# Nanobody variants against a Paenibacillus DUF2642 domain-containing protein

The nanobody covered a surface of β-strands and adjoining helices on the DUF2642 domain-containing protein from Paenibacillus. Aliphatic and aromatic side chains lay exposed there among charged and polar ones. All structures and binding changes described here were computed, so however reasonable they look, they remain unmeasured predictions.

Target sequence: MDNTTSSNTSKQMHYLNQVDLAKALQANNSADVELSIHDIIFAAIHQSKLIRFIVNKGRGVQQSIPGRILDFDPARSLIHVYHVDEKQVYILQLNEIDEFIV

Starting nanobody: EVQLVESGGGVVQPGGSLRLSCAASGFTFSSSTMYWYRQAAGIERELIARITSGGDTIYVDSVKGRFTISRDNSENTMYLQMNSLRAEDTGLYYCAKIAAKNLRRGELIWGQGTLVTVSS

Numbering runs sequentially along each chain, without an antibody scheme. Target residues are labelled as such, and all others belong to the binder.

At the start, CDR3 lay along target residues Q88 to I91 and also reached target L70, H80, Y82 and E96. CDR1 and CDR2 met at target D71, while CDR2 and the framework beside it covered the helix bearing target F42, I45 and H46. This design served as the first lead, and each candidate was made from the current lead and compared with it.

## Candidate 1: R105D

R105D sent computed binding sharply down. In the starting design, this CDR3 arginine hydrogen-bonded to target Q88 and Y90 and rested against the tyrosine ring. The aspartate variant could not be placed reliably on the target. A short, negative side chain may have been poorly suited to a site near target E86, though that was only an inference. The starting design remained the current lead.

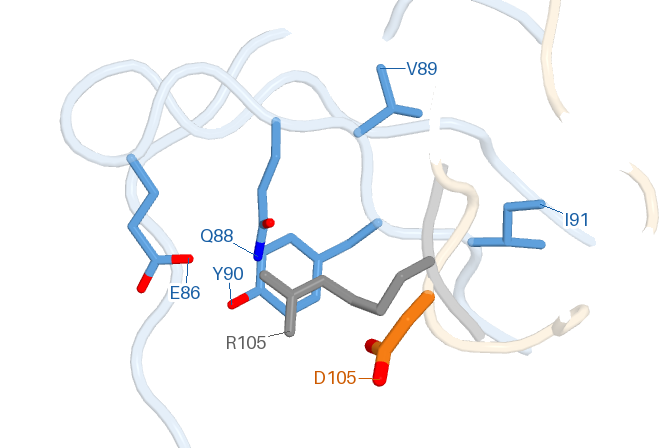
R105D is shown with target E86, Q88, V89, Y90 and I91, with the old side chain in gray, the new one in orange and the target residues in blue. Here and below, any dashes link polar atoms that lie close in one sampled model; some don't hold up in repeat predictions, and the text doesn't count them.

## Candidate 2: A100L

Computed binding went up with A100L in CDR3. Alanine had made no consistent contact with the target, whereas leucine just reached target I91. The longer side chain may have added a little hydrophobic cover, although so light a contact was a thin explanation. A100L was carried forward.

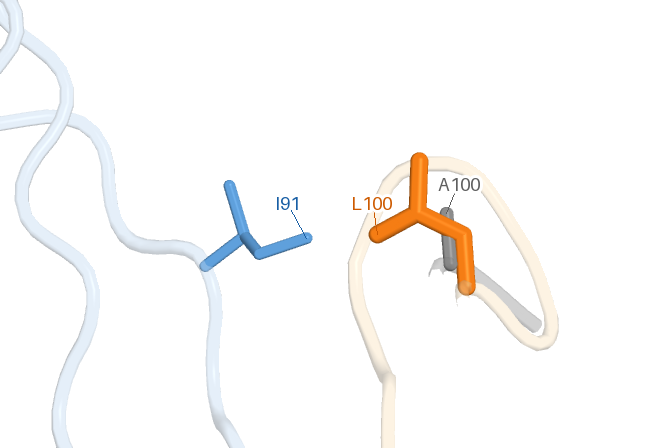
A100L is shown with target I91.

## Candidate 3: L100V+R104Y

With L100V+R104Y, both in CDR3, computed binding went down. Valine sat more closely against target I91 than leucine had, and tyrosine kept the backbone hydrogen bond from position 104 to that same residue. Removing the arginine ended a close approach to the like-charged target K57, but also broke a salt bridge with target E96. The lost bridge was a plausible cause, though neither substitution was tested alone. Both were dropped.

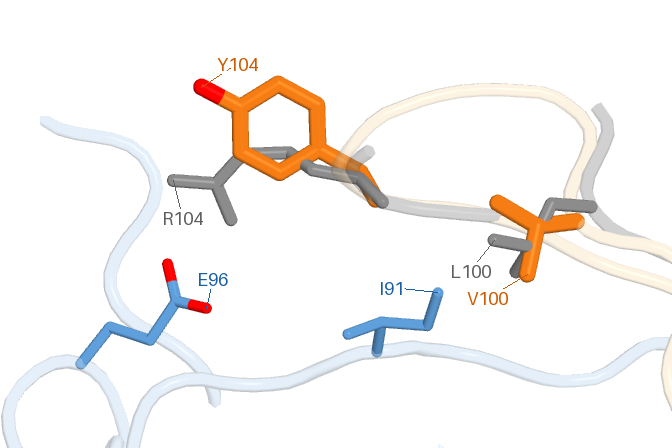
L100V+R104Y is shown with target I91 and E96.

## Candidate 4: Y59Q+R105I

Y59Q+R105I left computed binding about the same. Position 59 in CDR2 hydrogen-bonded to target H46 through its backbone, which glutamine could do as readily as tyrosine. Isoleucine at 105 gave up the hydrogen bonds to target Q88 and Y90 but still leaned on the tyrosine, suggesting that those bonds were dispensable in this pairing. The current lead was unchanged.

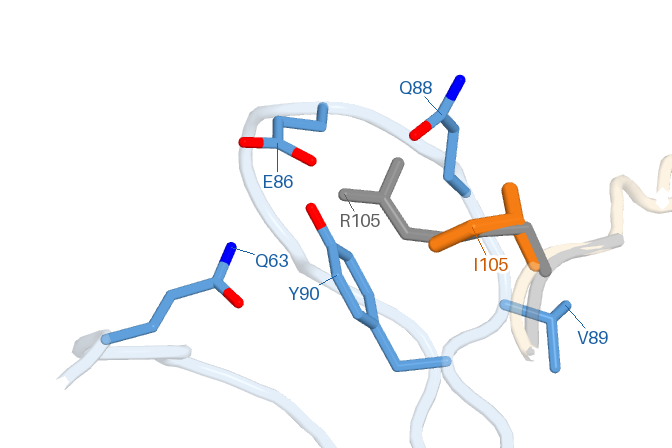
R105I is shown with target Q63, E86, Q88, V89 and Y90.

## Candidate 5: Y35H+R105N

Computed binding held roughly level with Y35H+R105N. In CDR1, histidine traded the tyrosine's hydrogen bond to target D71 for contact with target L70. Asparagine lost the arginine's hydrogen bonds and only grazed target V89, Y90 and I91. Elsewhere, Y37 came against target L70 and V60 against target H46, which may have offset the losses. Neither substitution was kept.

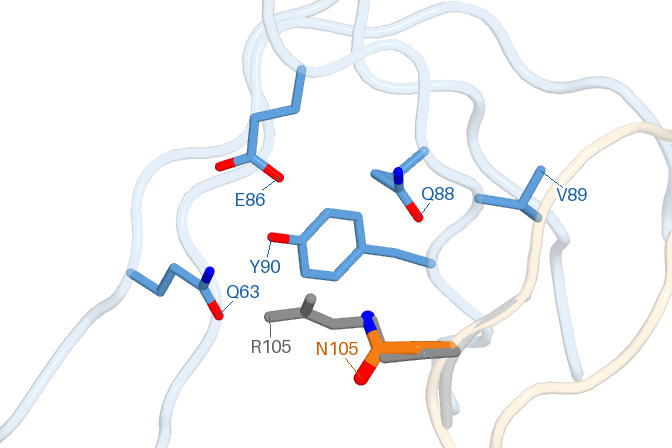
R105N is shown with target Q63, E86, Q88, V89 and Y90.

## Candidate 6: L103P

L103P moved computed binding up. Leucine and proline both merely brushed target I91 from this CDR3 position, and the contact changes lay elsewhere. Y35 settled against target D71, R105 formed a salt bridge with target E86, and L108 lost contact with target L70. Because proline restricts the backbone, it may have favored a loop shape that fitted the target. The current lead now carried A100L+L103P.

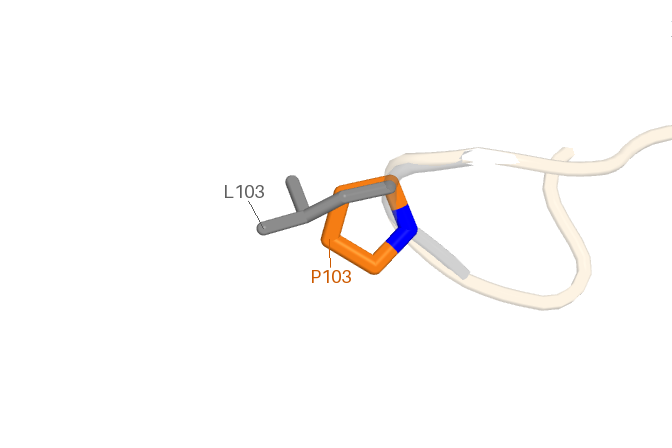
L103P is shown, with no target residue near enough to be drawn.

## Candidate 7: G106V

Computed binding went far down with G106V. This CDR3 glycine had shared a backbone hydrogen bond with target V89, and the valine variant gave no dependable model of the complex. Glycine can approach a strand closely and adopt backbone angles that are difficult for other residues, so valine probably crowded or distorted the pairing. G106 stayed.

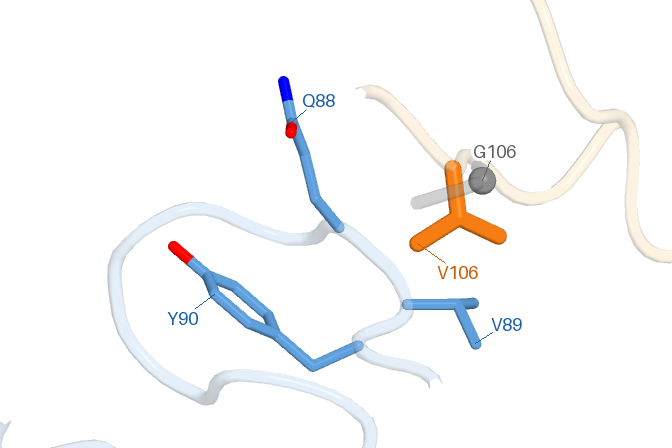
G106V is laid onto the earlier design's pose, with target Q88, V89 and Y90.

## Candidate 8: G55S

G55S made no appreciable difference to computed binding. Neither glycine nor serine at this CDR2 position held a lasting contact with the target, so the added hydroxyl had no evident partner there. The substitution was not carried forward.

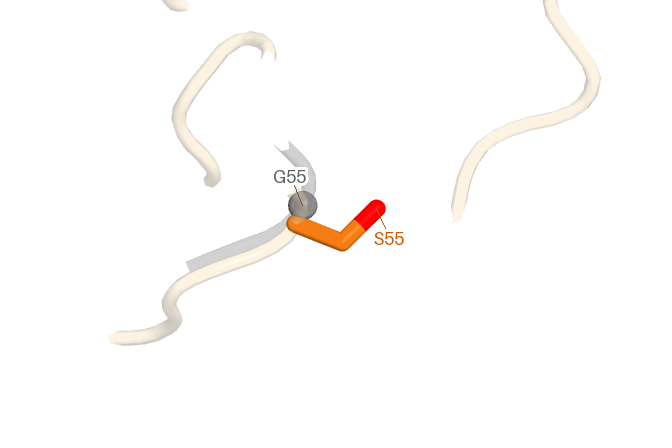
G55S is shown, with no target residue within drawing range.

## Candidate 9: R50L+E107D

R50L+E107D took computed binding steeply down. R50 in CDR2 had lain against target D71 and formed a salt bridge with it, while E107 in CDR3 had only skimmed target V89. The variant's placement was too uncertain to assign new contacts. Since leucine cannot pair with a carboxylate, loss of the bridge seemed the likelier cause, but an effect of the shorter acid at 107 could not be excluded. The current lead stood.

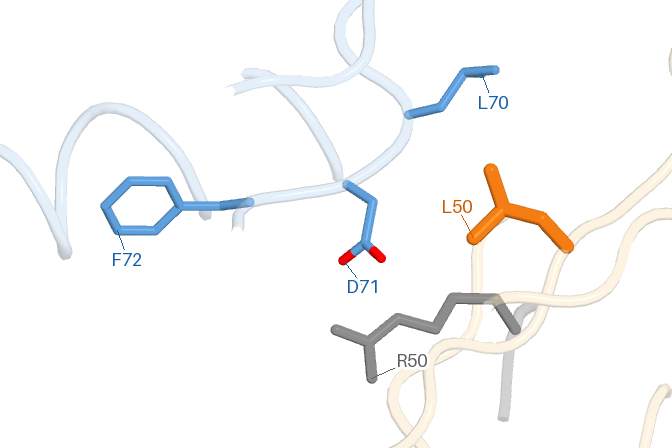
R50L is shown with target L70, D71 and F72.

## Candidate 10: I58Q+L108V

For I58Q+L108V, computed binding went down by a wide margin. I58 in CDR2 had covered target F42 and I45, and the polar glutamine retained only the phenylalanine contact. Valine at 108 in CDR3 still met target Y82. L100 moved closer against target I91, but the framework lost ground: L47 left target L70, and D61 lost both its backbone hydrogen bond and its packing with target H46. This suggested a loosened hold on the helix, although the two substitutions were not separated. Both were discarded.

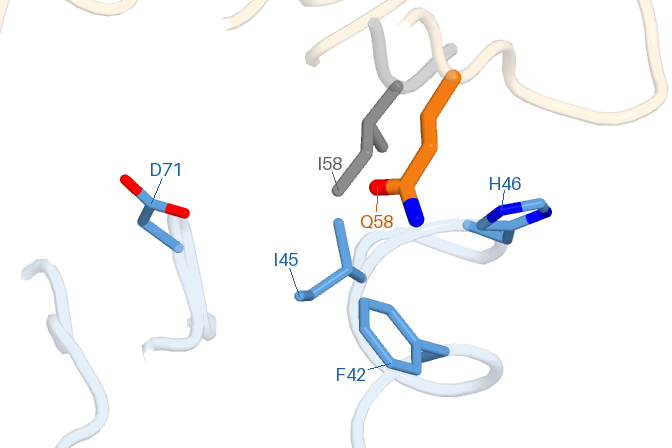
I58Q is shown with target F42, I45, H46 and D71.

## Candidate 11: R50A+G106E

Computed binding went sharply down with R50A+G106E. The current lead had a salt bridge from R50 to target D71 and a backbone hydrogen bond from G106 to target V89, whereas no trustworthy arrangement emerged for the variant. Alanine removed the positive charge, and glutamate added bulk and negative charge where there had been no side chain. Either could have been responsible, and neither was kept.

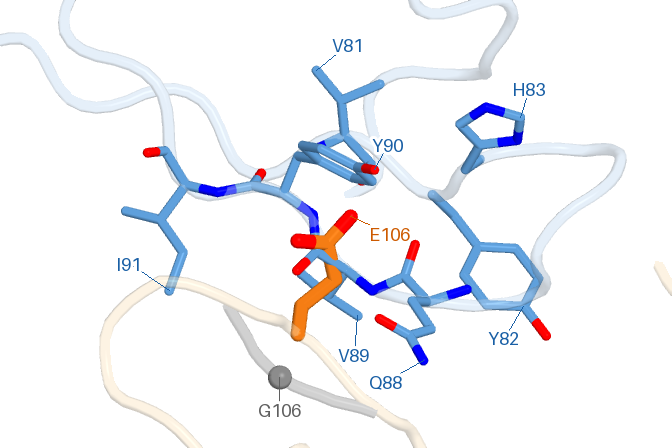
G106E is laid onto the earlier design's pose, with target V81, Y82, H83 and Q88 to I91.

## Candidate 12: T52N+K101I

With T52N+K101I, computed binding went up. Position 52 in CDR2 had no persistent target contact before or after, and isoleucine at 101 in CDR3 touched target Q88 as lightly as lysine had. The contacts did not explain the gain, and neither substitution could be credited alone. Both joined A100L and L103P in the current lead.

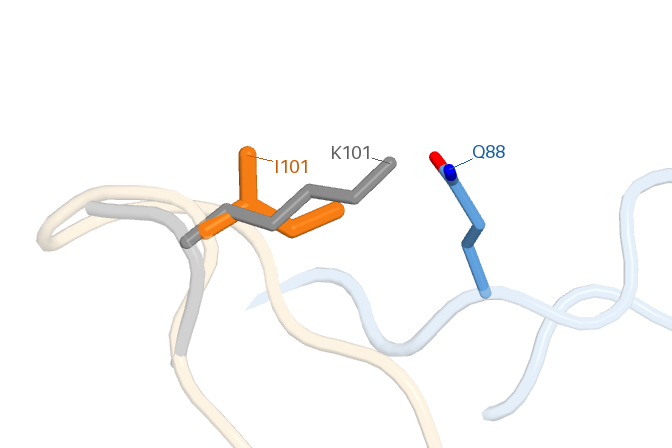
K101I is shown with target Q88.

## Candidate 13: R105W

R105W brought computed binding down. Tryptophan kept a hydrogen bond to target Q88 and lay against both target Q88 and Y90, but lost the hydrogen bond to the tyrosine. L100 also gained contact with target I91, and L108 with target V89. Isoleucine and asparagine had lost that same bond without a net cost in their paired candidates, so the bulk of the rigid indole may have mattered more. R105 was retained.

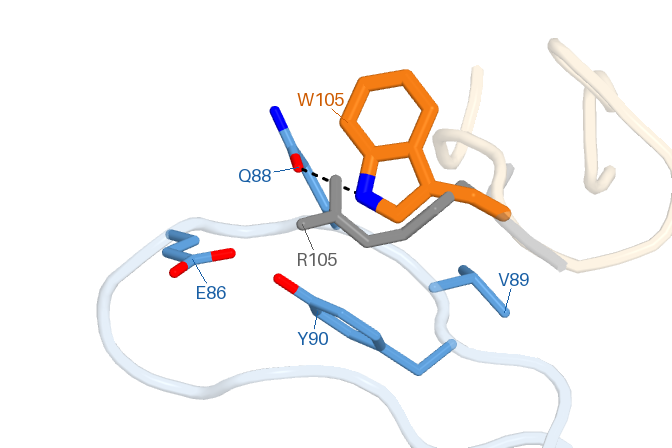
R105W is shown with target E86, Q88, V89 and Y90.

## Candidate 14: G55S

G55S, this time on the updated lead, again left computed binding essentially unchanged. As before, neither residue engaged the target in a sustained way, and having asparagine nearby at 52 did not alter that. The current lead kept its glycine.

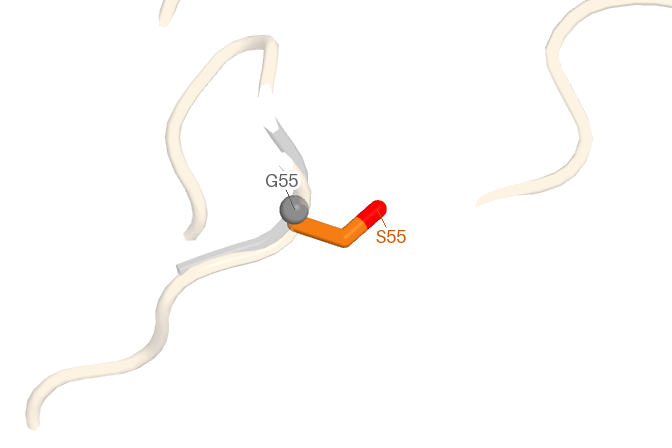
G55S is shown without target residues, none being close enough to draw.

## Candidate 15: G106W

Computed binding went down steeply with G106W. Glycine had paired its backbone with target V89, but the tryptophan variant had no credible bound position. Together with the valine result, this suggested that the site had little room for a side chain, whether branched or aromatic. The substitution was set aside.

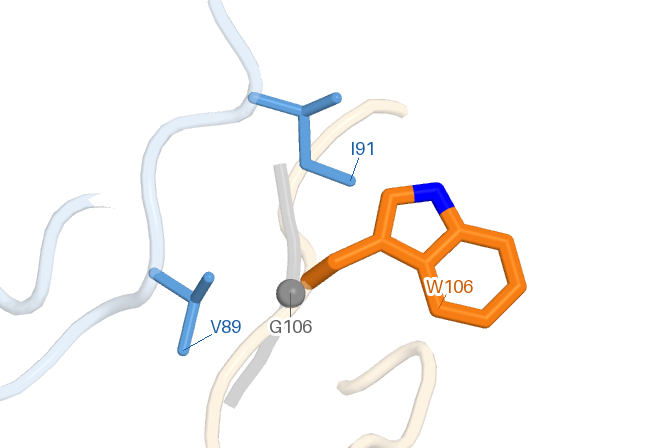
G106W is laid onto the earlier design's pose, with target V89 and I91.

## Candidate 16: G54D

After G54D, computed binding stayed about where it was. Neither glycine nor aspartate at this CDR2 position made a stable target contact, which probably explained why the new charge was tolerated. L108 picked up a contact with target V89 without evident benefit. G54D was not adopted.

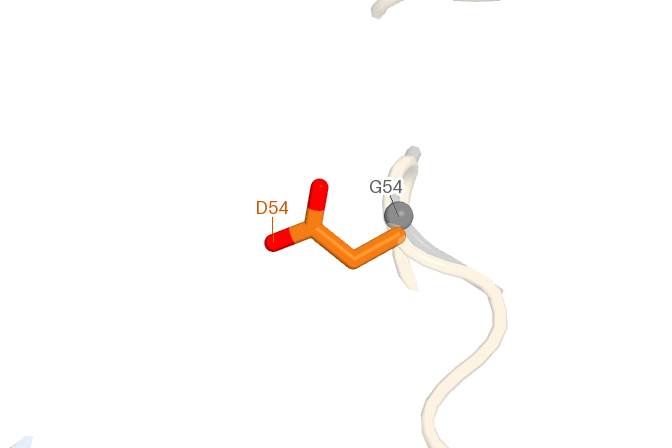
G54D is shown, with no target residue close enough to appear.

## Candidate 17: I58L

I58L kept computed binding roughly steady. Leucine preserved the isoleucine's contacts with target F42 and I45 and added one with target H46. This face of the helix appeared to accept either branching pattern in a hydrophobic side chain of that size. The current lead retained I58.

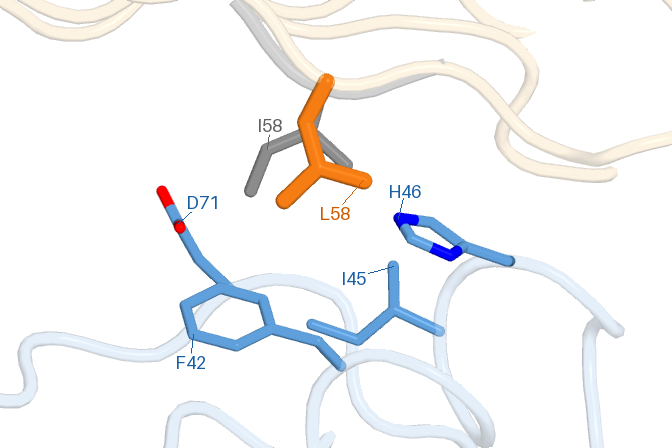
I58L is shown with target F42, I45, H46 and D71.

## Candidate 18: T33H

Computed binding was little changed by T33H in CDR1. Threonine and histidine each made only glancing contact with target D71, consistent with a position at the rim of the interface. The substitution was not kept.

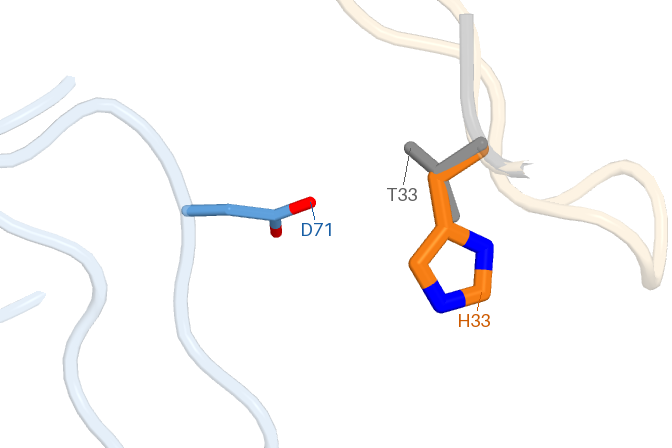
T33H is shown with target D71.

## T52N+A100L+K101I+L103P

Candidate 12 was the best design overall, with computed binding far above that of the start and a confidently predicted interface.

Final nanobody: EVQLVESGGGVVQPGGSLRLSCAASGFTFSSSTMYWYRQAAGIERELIARINSGGDTIYVDSVKGRFTISRDNSENTMYLQMNSLRAEDTGLYYCAKIALINPRRGELIWGQGTLVTVSS

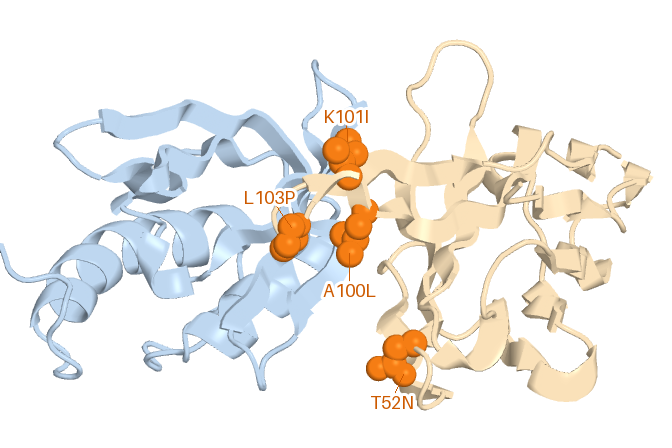
The whole final complex is shown with the target in pale blue, the binder in pale orange and the side chains that differ from the start as orange spheres.

## What the predictions favored at this surface

The predictions favored a CDR3 that paired its backbone with the target strand, through G106 to target V89 and R104 to target I91. Beside it, L47, I98 and L108 supplied aliphatic cover for the patch formed by target L70, H80, Y82 and V89. Arginines at 50 and 104 matched target D71 and E96, although both were replaced only in double substitutions. Y35 added a hydrogen bond to target D71. On the helix, isoleucine or leucine at 58 suited target F42 and I45, while D61 bonded to the backbone of target H46.

The gains in computed binding came from positions with little or no direct contact: leucine at 100, proline at 103, and asparagine at 52 together with isoleucine at 101. Positions 33, 54 and 55 were indifferent to the substitutions tried. Position 105, against target Y90, was well served by arginine and tolerated isoleucine or asparagine in paired substitutions.

The predictions argued against aspartate or tryptophan at 105 and against replacing the glycine at 106. With less certainty, they also disfavored removing the positive charge at 50 or 104, and combining a polar residue at 58 with a shorter one at 108.